Client: The target is a thioredoxin domain-containing protein from a Verrucomicrobiota bacterium.

Target sequence: MAKEKQTARKAMAELKSKPVELKFKALDGTEVDLAKLRGKVVLVDFWATWCGPCMAELPKVSAAYEKFHGKGFEIVGISLDEDEVALKRVLKTKKIAWPQHFDGRGWENEIAHRFGITALPTMWLVNKEGMLVEVNPEGDLAEKIGKLLK

Starting binder sequence: GENEEGETEQERYIRERLEYYARRYANDRAIRDWYKREEGPDSPYVIAMAQRMRKIERKMRRLRAQ

A model of the two together, with the target as the first chain:
């Protein structure tokens, strides 16, 4: 327990020490590359349709997207779903407009595995310089995004 | 060689993989429990999450057998 917690803090500190490197082709064909999103605030959302707590957070995330997307805020989803049809249905019915990484591998999702993601939801708030500044932002998400956009 | 805890490279690999799967299991359990509270014990999502947890248990058993 203590050694694992210390190791996790070291891995997080290292992740925050340099720009987040994330590049993929989204389900809708969009090319996503965080290096090309400098100057924008990015929320990287690790989630799945089977994750009830993730779905419960969605209204807040969608509201932030609507408020700030036109002001330089982007969201990038990393889906840990295995069922593409289920994922596409949720994207349509919940009007999720931002690009999604999907490889059908669930917890073995290439990106989630590479970054050691072991809990959902996990959300990364990335500033205009590409630096991870907060994991699972608590409190007023809109206020935090607004501050980072300034 | 061995690390500070007297582990070989293979033993360290197995331990880290087991720790990873244990964290995944705990998260799936938390989600299952969330659905149980929100929708009751017979929710299809409670059943689905339990099935996912069993898959993780099988992976851990196979890893321990190495």
């Amino acid at each position: 327990m203590a050694k694992e917690k210390q190791t996790a803090r070291k891995a997080m500190a290292e992740l925050k020490s340099k720009p987040v490197e994330l590049k993929f082709k989204a389900l809708d064909g969009t090319e996503v590359d965080l290096a090309k999103l400098r100057g924008k605030v990015v929320l990287v959302d690790f989630w799945a349709t089977w994750c009830g707590p993730c779905m419960a957070e969605l209204p807040k995330v969608s509201a932030a997207y609507e408020k700030f997307h036109g002001k330089g805020f982007e969201i990038v989803g990393i889906s840990l779903d295995e069922d593409e049809v289920a994922l596409k249905r949720v994207l349509k019915t919940k009007k999720i407009a931002w690009p999604q990484h999907f490889d059908g591998r669930g917890w073995e999702n290439e990106i989630a595995h590479r970054f050691g993601i072991t809990a959902l939801p996990t959300m990364w708030l990335v500033n205009k310089e590409g630096m991870l500044v907060e994991v699972n932002p608590e409190g007023d998400l809109a206020e935090k995004i607004g501050k980072l956009l300034k | 060689g061995e690390n500070e805890e007297g582990e070989t490279e293979q033993e360290r690999y197995i331990r880290e993989r087991l720790e990873y799967y244990a964290r995944r299991y705990a998260n799936d359990r938390a989600i299952r429990d969330w659905y149980k509270r929100e929708e009751g014990p017979d929710s299809p999502y409670v059943i689905a999450m339990a099935q996912r947890m069993r898959k993780i248990e099988r992976k851990m058993r196979r890893l321990r057998a190495q």

Consultant: All the structures and binding effects discussed here are predicted by computer, not measured.

Client: What does mutating the binder's Ile31 to Phe do?

Consultant: The mutant is far less likely to bind, by the model, so the starting design remains the parent sequence. Ile31, in the first helix, nestles against the target's Trp50, Cys51 and Pro53. With Phe, no reliable complex emerges, perhaps because the ring fits that hydrophobic patch poorly.

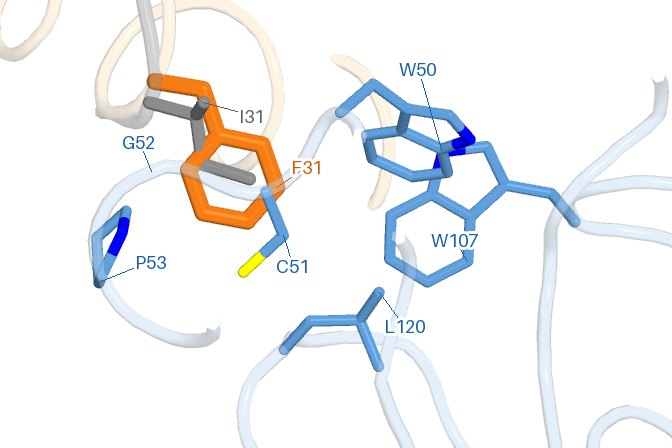
Ile31 (gray) to Phe (orange), with target residues including Trp50, Cys51 and Pro53 in blue. In every panel, a dashed line is a polar contact in that particular model; only those that persist from model to model count as bonds in the text.

Client: What about Arg23 to Leu together with Ala48 to Arg?

Consultant: This pair ranks higher and becomes the parent sequence. Leu23, in the first helix, rests against the target's Thr118 as Arg did. In the second helix, Arg48 reaches the target's Trp50, whereas Ala had no consistent partner. A long side chain can cover an indole ring, but either mutation could be responsible for the gain.

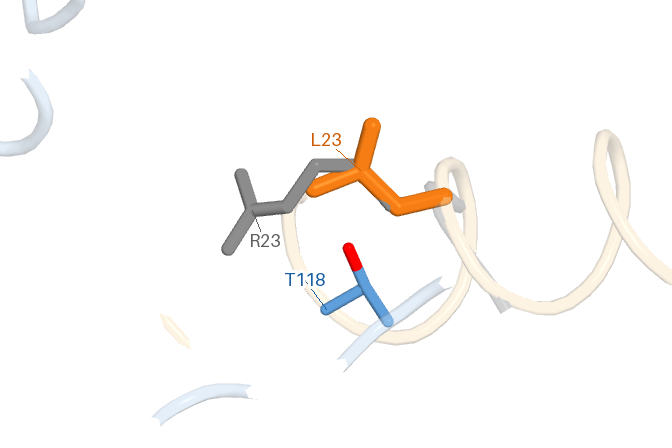
Arg23 to Leu, beside the target's Thr118.

Client: And Asp28 to Ile with Trp34 to Gln?

Consultant: Together they are predicted to be strongly deleterious. In the parent's first helix, Asp28 only grazes the target's Trp50 and Trp107, while Trp34 lies over its Gly52 and Pro53. The mutant cannot be placed with confidence. Losing an aromatic face against proline is a plausible cause, though the two mutations are not separated.

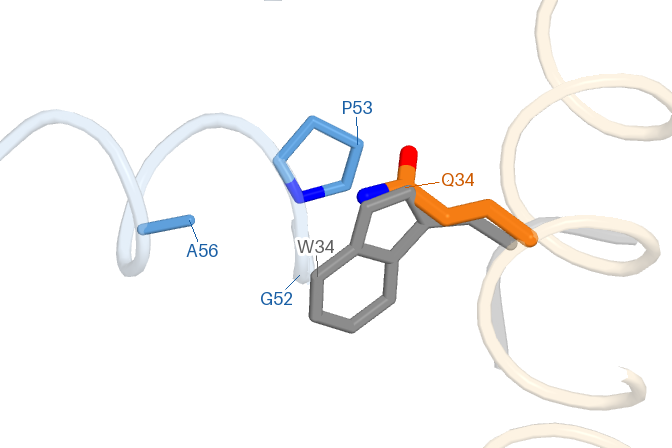
Trp34 to Gln, overlaid on the parent's pose, near the target's Gly52, Pro53 and Ala56.

Client: How does Asn27 to Ile fare?

Consultant: It ranks far lower. Asn27, in the first helix, touches the target's Trp107 and Ala119 and hydrogen-bonds to the backbone of its Leu120. An Ile side chain cannot form that bond, which may be why the binding mode becomes uncertain.

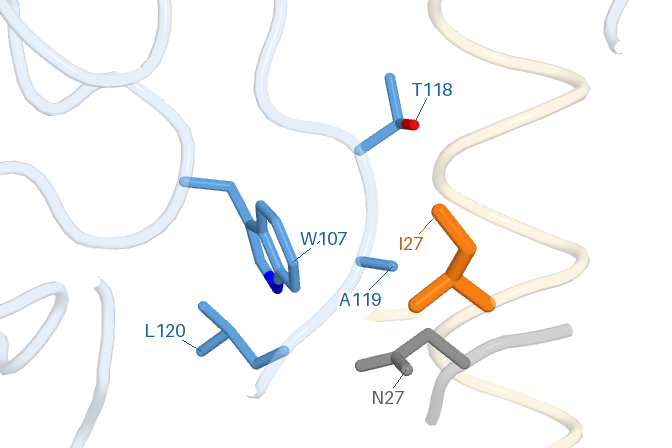
Asn27 to Ile, among the target's Trp107, Ala119 and Leu120.

Client: What happens with Arg52 to Ile?

Consultant: That mutant is predicted to bind more weakly. Arg52 leans on the target's Trp50 from the second helix, while Ile makes no lasting contact. The binder's Ile31 also loses touch with Trp50, so the effect may extend beyond the mutated site.

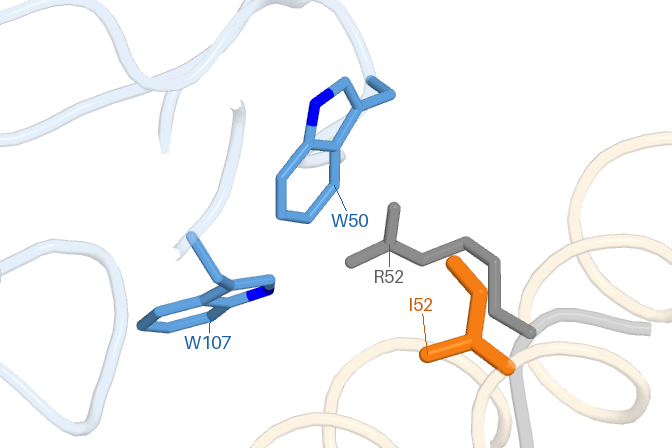
Arg52 to Ile, with the target's Trp50 and Trp107.

Client: And Arg48 to Ile?

Consultant: The mutation is predicted to be neutral, and the parent keeps Arg48. Ile gives up the contact with the target's Trp50 at no evident cost, suggesting that this particular contact is dispensable.

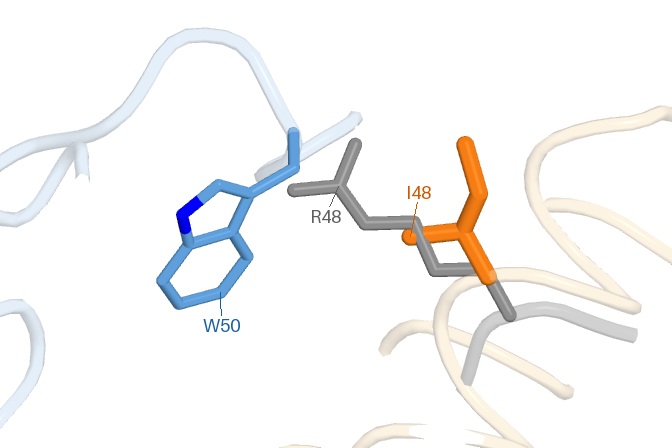
Arg48 to Ile, near the target's Trp50.

Client: What does Ile31 to Met give?

Consultant: Predicted binding is much weaker. Met still meets the target's Trp50, Cys51 and Pro53, and the binder's Glu5 even regains a salt bridge to the target's Lys3 that the starting design has. These contacts don't explain the drop. Possibly flexible Met fits less snugly than branched Ile.

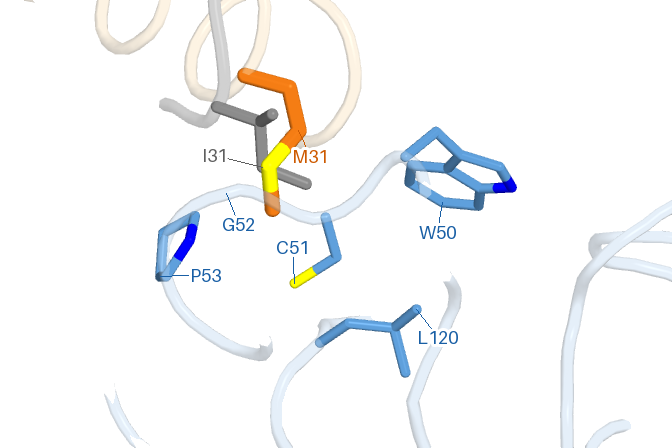
Ile31 to Met, with the target's Trp50, Cys51 and Pro53.

Client: How about Ile31 to His plus Arg48 to Ile?

Consultant: This mutant ranks far lower, with no dependable bound structure. Arg48 to Ile is neutral alone, so suspicion falls on His31, which puts a polar ring where Ile meets the target's Trp50, Cys51 and Pro53.

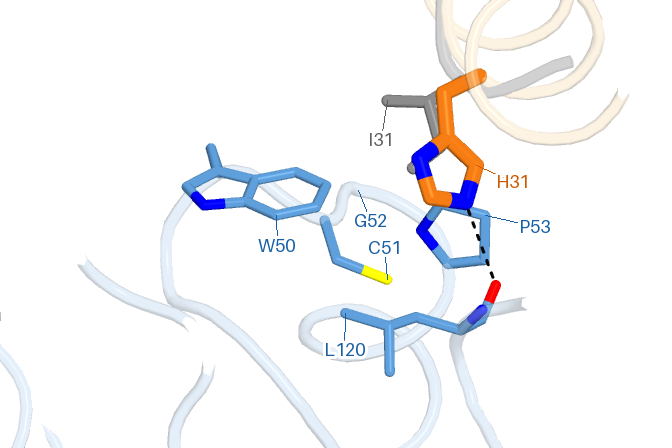
Ile31 to His, shown with the target's Trp50, Cys51 and Pro53.

Client: What is the effect of Asn27 to Asp?

Consultant: By the model, binding becomes far less likely. Asp retains the contacts with the target's Trp107 and Ala119 and the hydrogen bond to its Leu120 backbone, and the binder's Glu5 salt bridge returns, so the contacts offer no explanation. One inference is that a negative charge is costly to shield from water here.

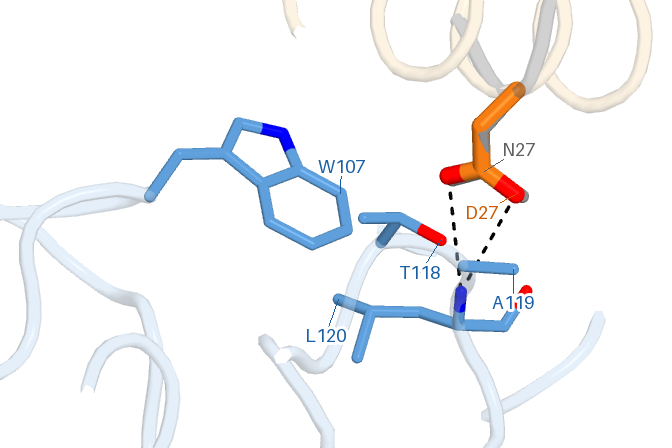
Asn27 to Asp, beside the target's Trp107, Ala119 and Leu120.

Client: And Arg15 to Lys with Leu23 to Asn?

Consultant: The pair ranks about level with the parent sequence, which stays unchanged. Position 15, in the first helix, does not engage the target with either residue. Asn23 touches the target's Thr118 just as Leu does, so that spot apparently need not be hydrophobic.

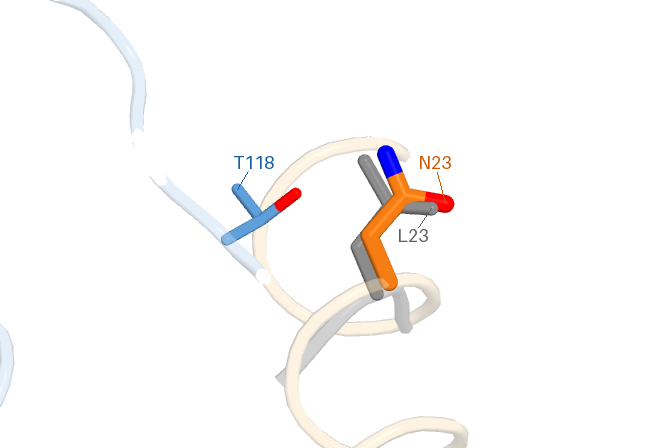
Leu23 to Asn, next to the target's Thr118.

Client: What about Ile31 to Tyr?

Consultant: It is predicted to be highly deleterious. Ile's packing against the target's Trp50, Cys51 and Pro53 gives way to an uncertain placement of the binder. As with Phe and His, a ring seems to be the wrong shape.

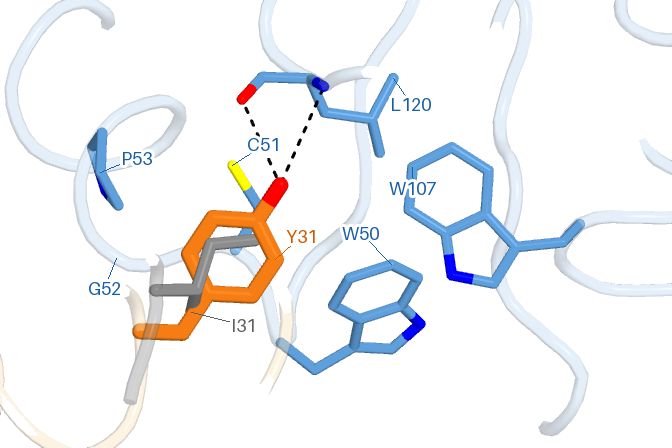
Ile31 to Tyr, with the target's Trp50, Cys51, Pro53 and Trp107.

Client: How do Glu5 to Phe and Asn27 to Arg do together?

Consultant: They rank far below the parent, and no convincing complex appears. Glu5 sits in a loop and has no stable target contact in this parent. Arg27 is the likelier cause, since a long, charged side chain would struggle to reproduce Asn's fit against the target's Leu120 backbone, but neither mutation is isolated.

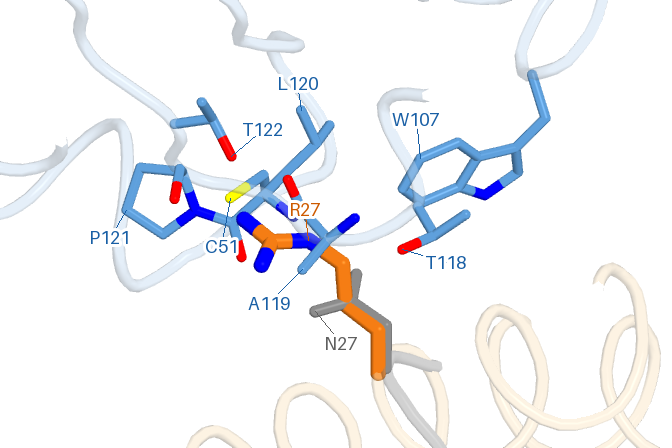
Asn27 to Arg, overlaid on the parent's pose, near the target's Trp107, Ala119 and Leu120.

Client: And Leu23 to Tyr with Ile31 to Leu?

Consultant: This mutant is predicted to bind much more weakly. Tyr23 still touches the target's Thr118, and Leu31 its Trp50, Cys51 and Pro53, but the binder's Tyr20 loses contact with Thr118. Tyr23 might crowd its neighbor, or Leu's different branching might spoil the fit. The pair cannot tell us which.

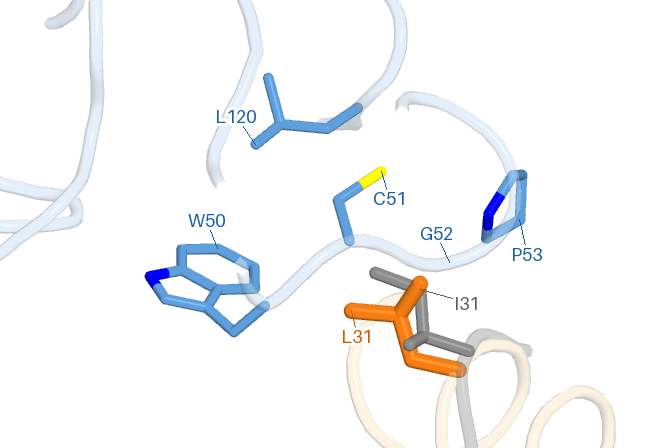
Ile31 to Leu, beside the target's Trp50, Cys51 and Pro53.

Client: What does Tyr45 to Lys do?

Consultant: Predicted binding is essentially unchanged, and Tyr45 stays. In the second helix, Lys loses Tyr's contact with the target's Trp50, while the binder's Glu5 pairs with the target's Lys3 again. Either the lost contact matters little or the changes offset each other.

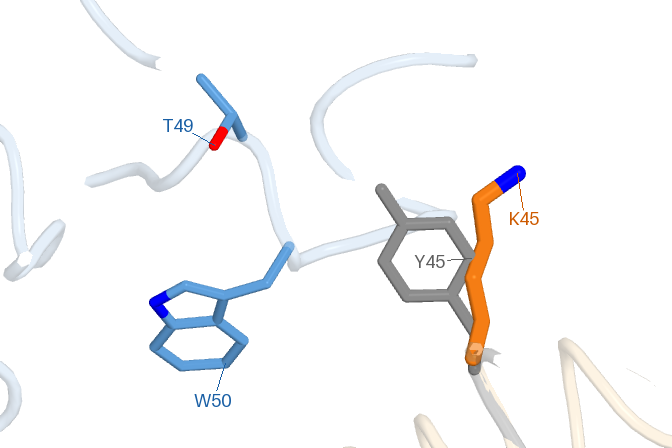
Tyr45 to Lys, near the target's Thr49 and Trp50.

Client: How about Arg52 to Glu?

Consultant: The mutant is predicted to bind more tightly and becomes the parent sequence. The contacts don't show why: Glu52 loses Arg's contact with the target's Trp50, and the binder's Arg24 loses its salt bridge to the target's Glu108. Ile52 also loses Trp50 yet ranks lower, so the difference may lie in Glu's polarity or its greater ease in a helix.

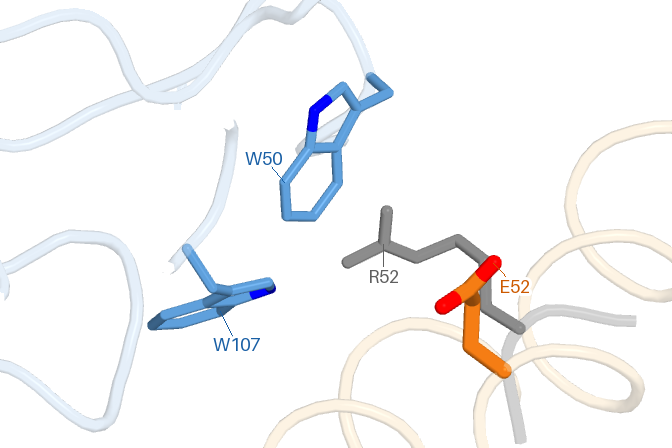
Arg52 to Glu, with the target's Trp50 and Trp107.

Client: And Asp28 to Thr?

Consultant: This mutation is predicted to be beneficial and is carried forward. Asp28 only brushes the target's Trp107, and Thr has no persistent target contact, but the binder's Arg24 now settles against the target's Thr118. Removing a negative charge one helical turn away may free Arg24 to move.

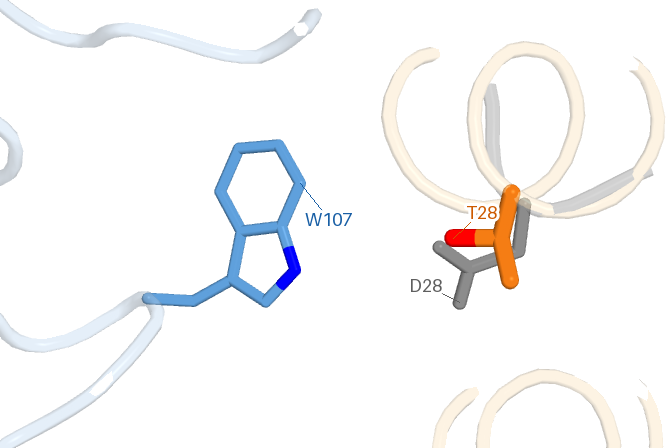
Asp28 to Thr, near the target's Trp107.

Client: Which design is best overall?

Consultant: It combines Arg23 to Leu, Asp28 to Thr, Ala48 to Arg and Arg52 to Glu. It ranks far higher than the start, with a confidently predicted interface.

Its sequence is: GENEEGETEQERYIRERLEYYALRYANTRAIRDWYKREEGPDSPYVIRMAQEMRKIERKMRRLRAQ

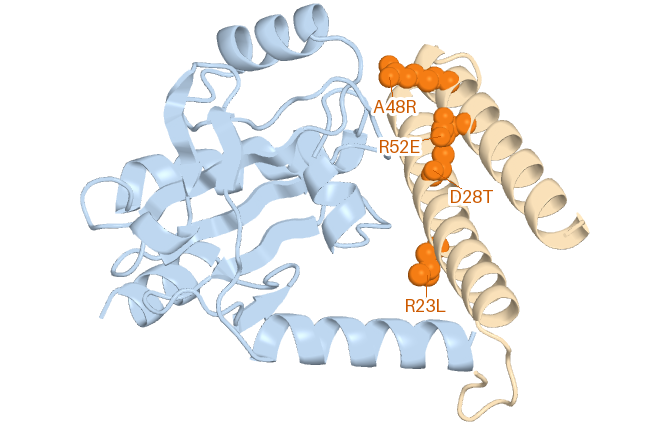
The final complex, with the target pale blue, the binder pale orange and side chains that differ from the start as orange spheres.

Client: What does this target want from a binder?

Consultant: The predictions favor two exacting residues on the first helix. Position 31 suits branched, hydrophobic Ile against the target's Cys51 and Pro53. Position 27 suits Asn, a small neutral amide that bonds to the target's Leu120 backbone. Every mutant altering either ranks far lower, which argues against rings or Met at 31, and against charge or Ile at 27.

Nearby, the binder's Trp34 covers the target's Gly52 and Pro53, and Tyr35 hydrogen-bonds to the target backbone at Trp50 and Gly52. Both aromatics look worth keeping, although neither is mutated alone.

Binder positions 23, 45 and 48 appear more forgiving. At the edge, the predictions favor Thr over Asp at 28, and Glu over Arg, and especially Ile, at 52, even though neither favored residue steadily touches the target.